Researcher: The binder covers a patch of helices and adjoining loops on a response regulator from Cytophagales.

The target sequence is: MPQIKNVLLVDDDSASNFIAQRLLKKVNSIEHISTTLNGKEALDFVEKHQGQDTYPDLILLDINMPVMNGFEFLEHFQRFSFSGPVRIVLLTSSISPKDVETASLYNIGEFINKPLTADKVQQLVLGA

The starting minibinder, 63 residues long, is: MISPRERELIEEIYFLIEIIEDLREFMRRNARRSSRRERRQDRRLLRKLIRILYERIRELLRQ

The predicted pose of the binder on its target:
Amino acid sequence: MPQIKNVLLVDDDSASNFIAQRLLKKVNSIEHISTTLNGKEALDFVEKHQGQDTYPDLILLDINMPVMNGFEFLEHFQRFSFSGPVRIVLLTSSISPKDVETASLYNIGEFINKPLTADKVQQLVLGA
Amino acid sequence: MISPRERELIEEIYFLIEIIEDLREFMRRNARRSSRRERRQDRRLLRKLIRILYERIRELLRQ
């Protein structure tokens, strides 16, 4: 039963990050919560932490971001992902059929509507 | 006296109230630095949290 220890938040929305950090800090297994504001910063983070104990177990990924959006991140990340399994969950303001179809091309089937809540965090933890 | 589900709902309601108040303070402190688009997004998230709070209170009352 893998526990979630290292969470990477990828979201340019400061209020969403504020909510998520408050909720995730309540989970005892989580040791590190890192926040990046776009897909480019997220790729840089993953590259720097590859092979380290701080490599993310869970990425909470917003789709609509400046610089590099969530699907652009996924395209680059999948070419980069030799360091082990990472659970990716899309955290989005609305779930469109097009976004669901696009996510399936990257084998991503987990979605959470913003805002993150205690129930949703509990489901993330139990689903791991 | 209180069921496990009722206890869960009460605890979630208190936490939602705390988060809503903290988010309002966060938004107030960052108002001058935020764009109009960011402030609109923040208000939408706040409204969603308040709706979730209402739904949890309604569920508790059905217990």
């Amino acid at each position: 039963m893998p526990q979630i220890k290292n969470v990477l938040l990828v979201d340019d929305d400061s209020a969403s990050n504020f909510i998520a950090q408050r909720l995730l800090k309540k989970v005892n297994s989580i040791e590190h919560i890192s926040t990046t504001l776009n897909g480019k910063e997220a790729l840089d983070f993953v590259e720097k932490h590859q092979g380290q104990d701080t490599y993310p177990d869970l990425i909470l990924l917003d789709i609509n971001m400046p610089v590099m959006n969530g699907f652009e991140f996924l395209e680059h990340f999948q070419r980069f992902s030799f360091s082990g399994p990472v659970r990716i969950v899309l955290l989005t303001s609305s779930i469109s059929p097009k976004d669901v179809e696009t996510a399936s091309l990257y084998n991503i089937g987990e979605f959470i509507n913003k805002p993150l809540t205690a129930d949703k965090v509990q489901q993330l933890v139990l689903g791991a | 006296m209180i069921s496990p589900r009722e206890r869960e709902l009460i605890e979630e309601i208190y936490f939602l109230i705390e988060i809503i108040e903290d988010l309002r303070e966060f938004m107030r402190r960052n108002a001058r630095r935020s764009s109009r688009r960011e402030r609109r997004q923040d208000r939408r998230l706040l409204r969603k949290l308040i709706r979730i709070l209402y739904e949890r209170i309604r569920e508790l009352l059905r217990q």

How do they meet?

Modeller: The structures and outcomes here are a structural model's predictions, plausible but untested by experiment. On binder helix 1, F15, I19, L23 and F26 lie along the target helix from S14 to K26, while E18 and D22 form salt bridges with target R22. On helix 2, L45, K48, L49 and I52 gather around target loop residue P115.

Researcher: What do the replacements E12P, E18Y, L23I and K48R do?

Modeller: Predicted affinity decreases sharply relative to the parent sequence, meaning the best design so far. No reliable pose emerges, so the new contacts are unknown. Proline may distort helix 1, and tyrosine lacks the charge that pairs with target R22.

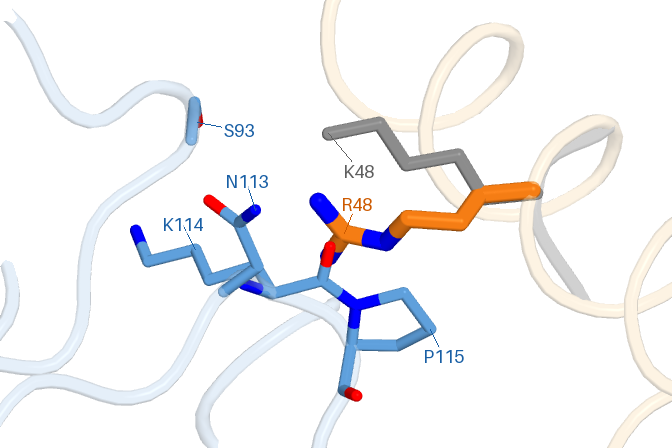
K48R overlaid on the parent's pose, with the old side chain gray, the new one orange, and target S93, K114 and P115 blue. Here and below, any dashes link polar atoms that lie close in one sampled model; only those that persist from model to model count as bonds in the text.

Researcher: And E18P alone?

Modeller: It scores below the parent sequence, with no dependable pose. It removes an acid facing target R22 and a backbone hydrogen-bond donor within helix 1; either could matter.

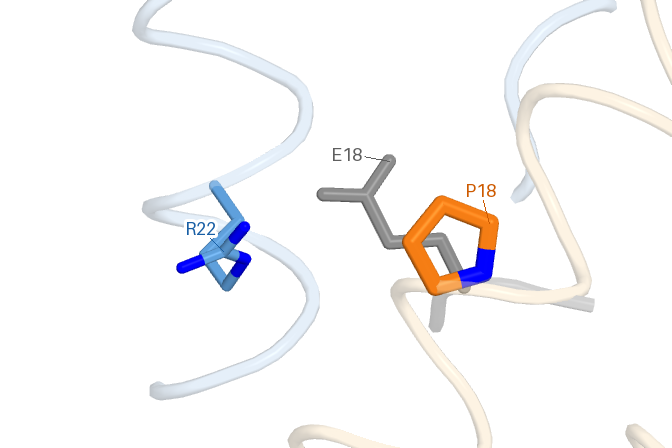
E18P beside target R22.

Researcher: What about E18Y, L23Q and L45S?

Modeller: This candidate is predicted to bind worse, and its placement is uncertain. Besides losing that acid, it turns two leucines touching target A15 into polar residues, which are probably costlier to bury.

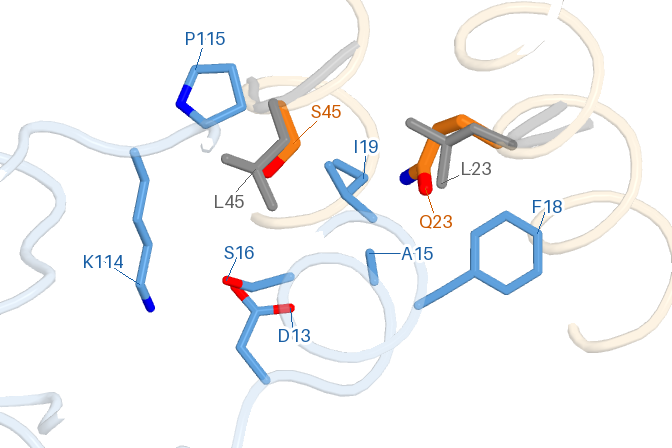
L45S and L23Q overlaid on the parent's pose near target A15, I19 and P115.

Researcher: How do D22A, Q41R and L49K fare?

Modeller: Predicted affinity decreases. The new contacts are unresolved, but alanine cannot keep the salt bridge to target R22, and lysine brings charge where binder L49 meets nonpolar target I19 and P115.

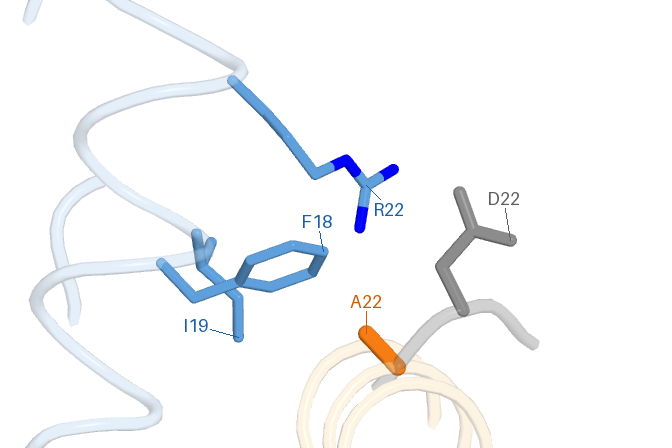
D22A with target F18, I19 and R22.

Researcher: Suppose we take I19E, F26T, K48H and R56F.

Modeller: That scores far below the parent sequence and has no clear pose. Plausible costs include losing the ring that rests on target S14 and F18, and binder R56's salt bridge with target D119.

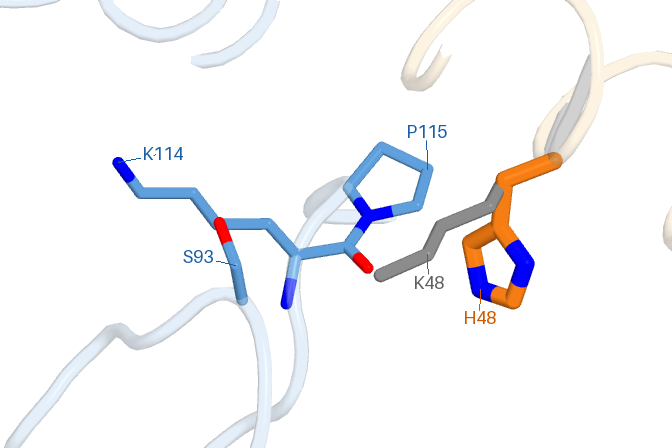
K48H overlaid on the parent's pose near target K114 and P115.

Researcher: What happens with E18K, D22E and L45I?

Modeller: The candidate is predicted to bind worse. Its geometry is uncertain, though lysine would be expected to repel target R22, which glutamate attracts. The subtler replacements may contribute too.

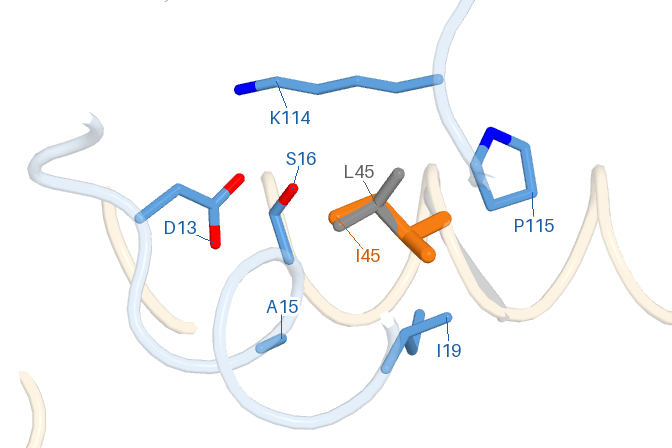
L45I overlaid on the parent's pose near target A15, S16 and P115.

Researcher: And I19F, L23Y and L45G?

Modeller: Predicted affinity decreases, with no trustworthy pose. The rings may crowd the target helix, while glycine removes the side chain covering target A15, S16 and P115 and may loosen binder helix 2.

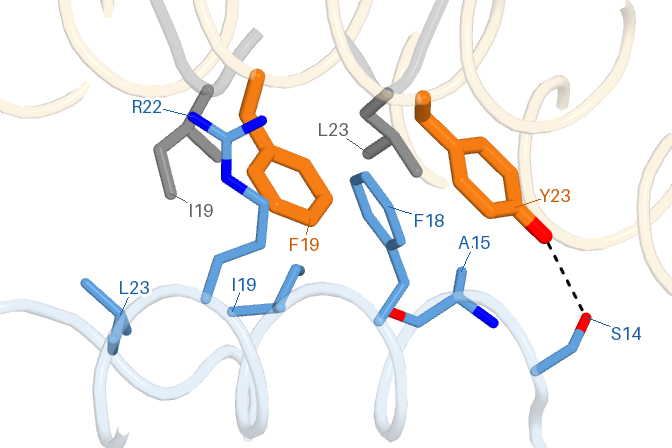
L23Y and I19F with target A15, F18, I19 and R22.

Researcher: What if L23Y comes with E18Q and I52L?

Modeller: This scores below the parent sequence too, and cannot be placed reliably. Glutamine keeps glutamate's size without its charge, probably weakening the attraction to target R22, but its effect is not isolated.

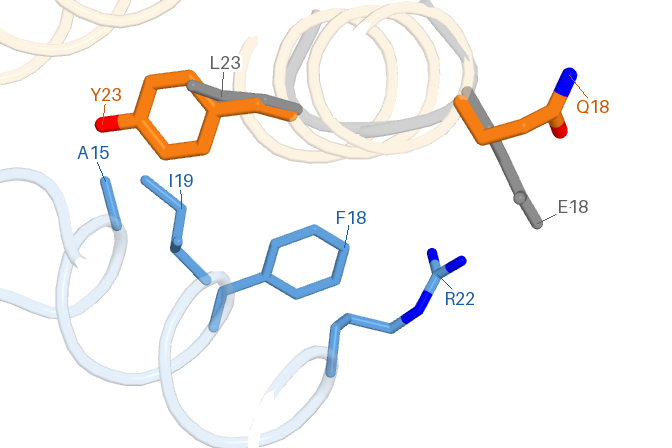
L23Y and E18Q overlaid on the parent's pose near target A15 and R22.

Researcher: What does E12N do alone?

Modeller: Predicted affinity increases. Binder E12, on helix 1, sits near another acid, target D119, whereas asparagine hydrogen-bonds to it. Relieving that repulsion probably explains the gain. Binder L23 also shifts from target A15 to target I19, which binder L49 stops touching. This candidate becomes the parent sequence.

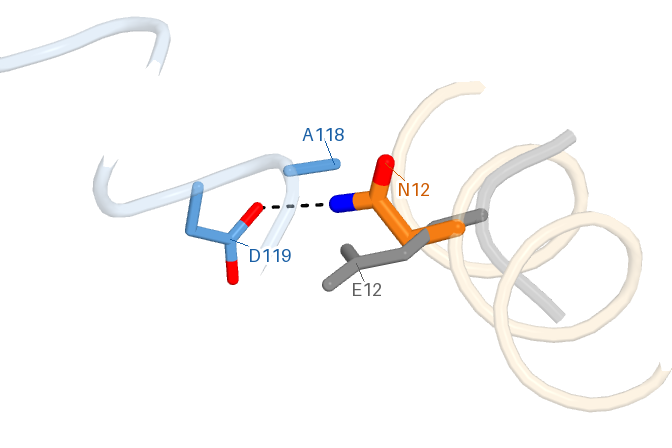
E12N beside target A118 and D119.

Researcher: From there, what about L23I, D42N and K48I?

Modeller: The candidate is predicted to bind far worse, without a credible pose. D42N also removes an acid near an acid, target D13, but any benefit is outweighed. Altered packing against target I19 and P115 could be responsible.

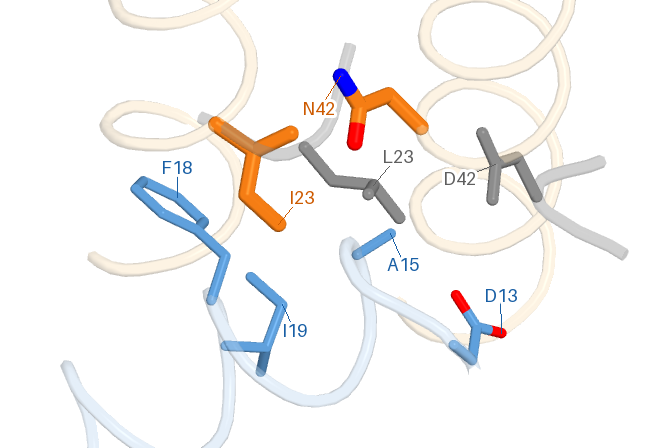
L23I and D42N with target D13, A15 and I19.

Researcher: How about I19W, L45F, I52Q and R56L?

Modeller: Predicted affinity decreases steeply, and the arrangement is unresolved. Both new rings replace side chains touching target I19 and may be too bulky there. Leucine also cannot preserve the salt bridge to target D119.

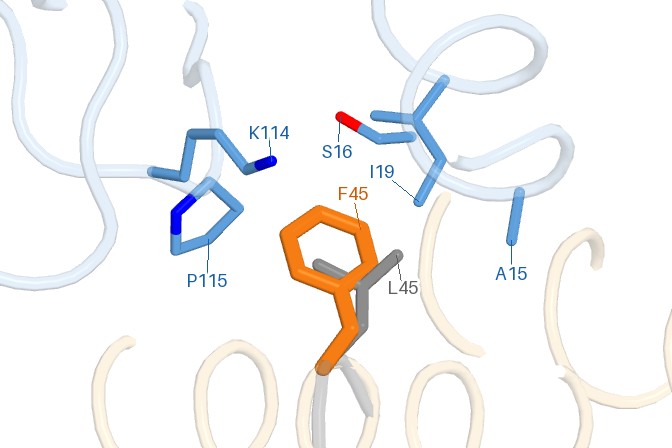
L45F overlaid on the parent's pose near target A15, I19 and P115.

Researcher: And L16M, K48R and R58A?

Modeller: Together they score above the parent sequence, and all are carried forward. On helix 1, methionine grazes target T117, where leucine has no stable contact. Binder R48 stays against target P115 and hydrogen-bonds to the backbone of target K114. Binder position 58 makes no lasting contact either way. No single replacement can be credited.

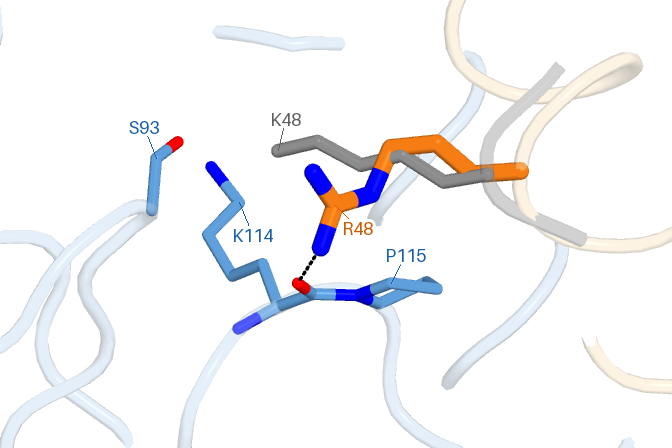
K48R with target S93, K114 and P115.

Researcher: What does N12Q do?

Modeller: It is predicted to bind worse. In this parent, binder N12 only brushes target A118 and Q122. The longer glutamine rests against target A118, and binder L45 gains contact with target S16, so the contacts do not explain the decline.

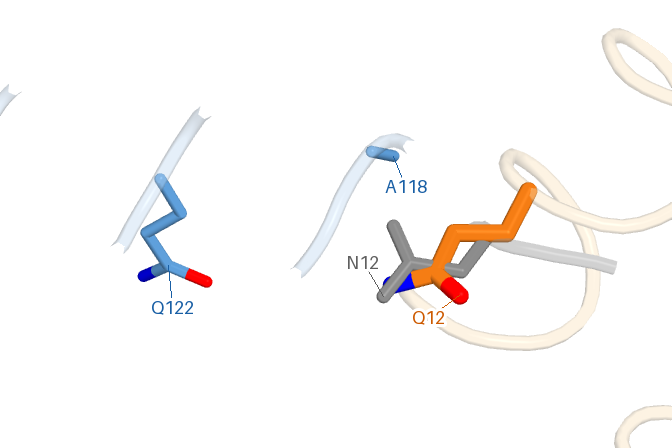
N12Q beside target A118 and Q122.

Researcher: What about E8K, D22Y and R29S?

Modeller: That candidate scores far below the parent sequence, with no settled pose. Binder E8 and R29 hardly reach the target, whereas D22 lies against target F18 and pairs with target R22. Losing D22 is therefore the likeliest cause, though unproven.

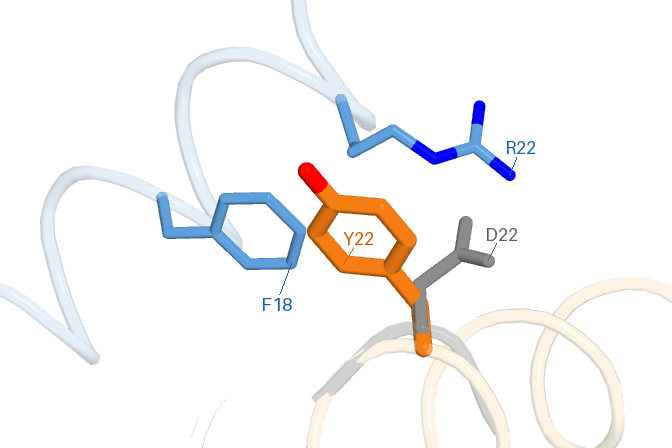
D22Y overlaid on the parent's pose near target F18 and R22.

Researcher: How do E8I, R39K, I52H and R62A fare?

Modeller: Predicted affinity increases greatly, making this the parent sequence. Binder I52 touches target P115 and T117; histidine keeps the latter contact and hydrogen-bonds to target D119, which loses its salt bridge with binder R56. Binder N12 and M16 settle against target A118, and N12 hydrogen-bonds to target Q122.

Binder position 8 still only skims target Q122, and positions 39 and 62 stay out of steady contact. Histidine plausibly suits this polar edge by combining packing with hydrogen bonding, but its share of the gain is unknown.

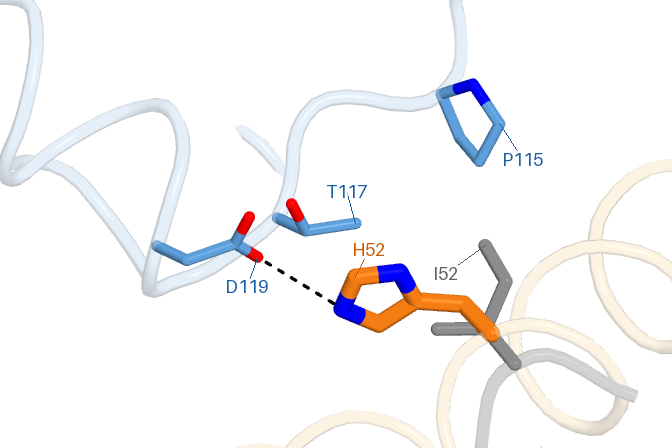
I52H with target P115, T117 and D119.

Researcher: And F15P, E18D, L23V and D42E?

Modeller: The candidate is predicted to bind worse. Proline gives up the ring's packing against target L23 and K26, the shorter aspartate scarcely reaches target R22, and binder N12 loses its contacts. Binder E42 no longer sits close to target D13, and binder V23 and L45 gain contacts, apparently without compensating.

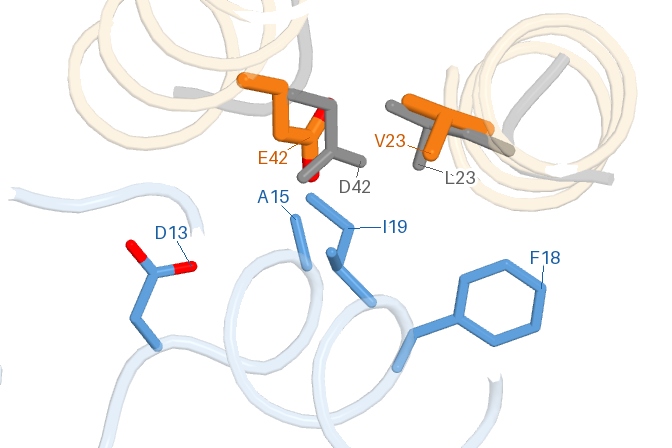
L23V and D42E with target D13, A15, F18 and I19.

Researcher: What happens with R48K alone?

Modeller: Predicted affinity is essentially unchanged, and the parent sequence keeps arginine. Both side chains lie against target P115, presumably through their aliphatic stems. This suggests that K48R may not be what drives the earlier gain.

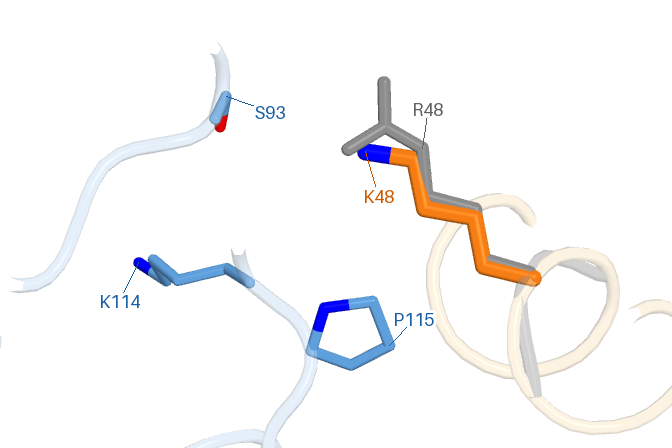
R48K with target S93, K114 and P115.

Researcher: What about E18D, D22E, L45R and H52F?

Modeller: This scores far below the parent sequence, and the binder shifts. Binder E22 keeps the salt bridge to target R22, but D18 loses it. Binder R45 leaves target P115 for target F18 and a hydrogen bond to target S14. Phenylalanine meets target I19 and P115 but cannot hydrogen-bond to target D119, and binder N12 loses its contacts. These losses seem to outweigh the new packing.

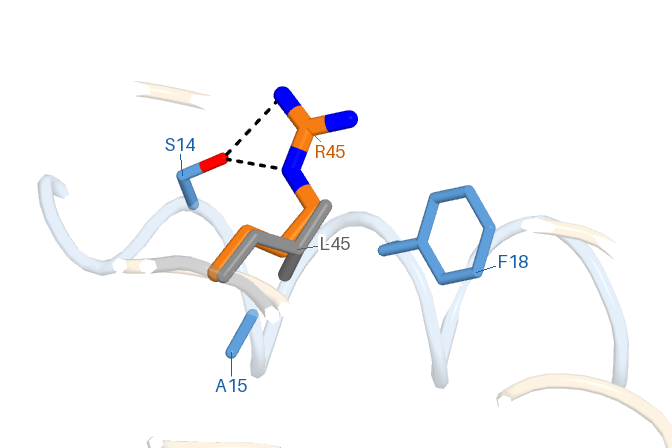
L45R near target S14, A15 and F18, with the parent overlaid on the new pose.

Researcher: Which design is best overall?

Modeller: The one carrying E8I, E12N, L16M, R39K, K48R, I52H, R58A and R62A. It is predicted to bind far better than the start, with a confidently modelled interface.

Its sequence is: MISPRERILIENIYFMIEIIEDLREFMRRNARRSSRREKRQDRRLLRRLIRHLYERIAELLAQ

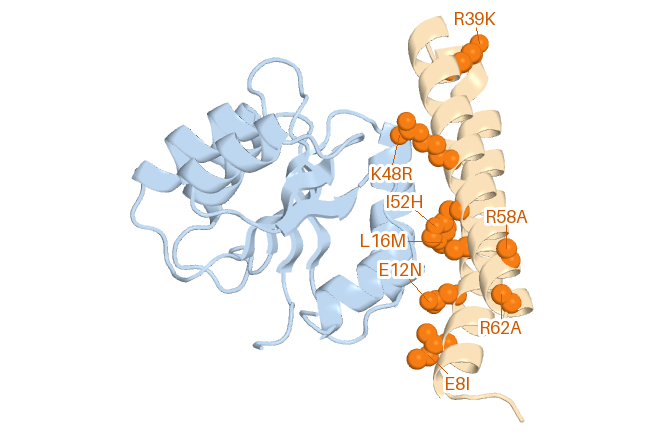
The final complex, with the target pale blue, the binder pale orange and side chains differing from the start as orange spheres.

Researcher: So what does this target want from a binder?

Modeller: The predictions favor a nonpolar center with polar partners around it. Binder F15 and F26 lay rings on the target helix, while aliphatic binder I19, L23, L45 and L49 cover target A15, I19 and P115. Binder E18 and D22 supply acids for target R22. Most evidence for these positions comes from combined replacements.

Near target T117 to Q122, the predictions favor asparagine over glutamate or glutamine at binder position 12 and, less certainly, methionine at 16 and histidine at 52. Lysine and arginine serve about equally at 48. They argue against proline in helix 1, removing the acids facing target R22, and putting charged, polar or much bulkier side chains in the aliphatic center.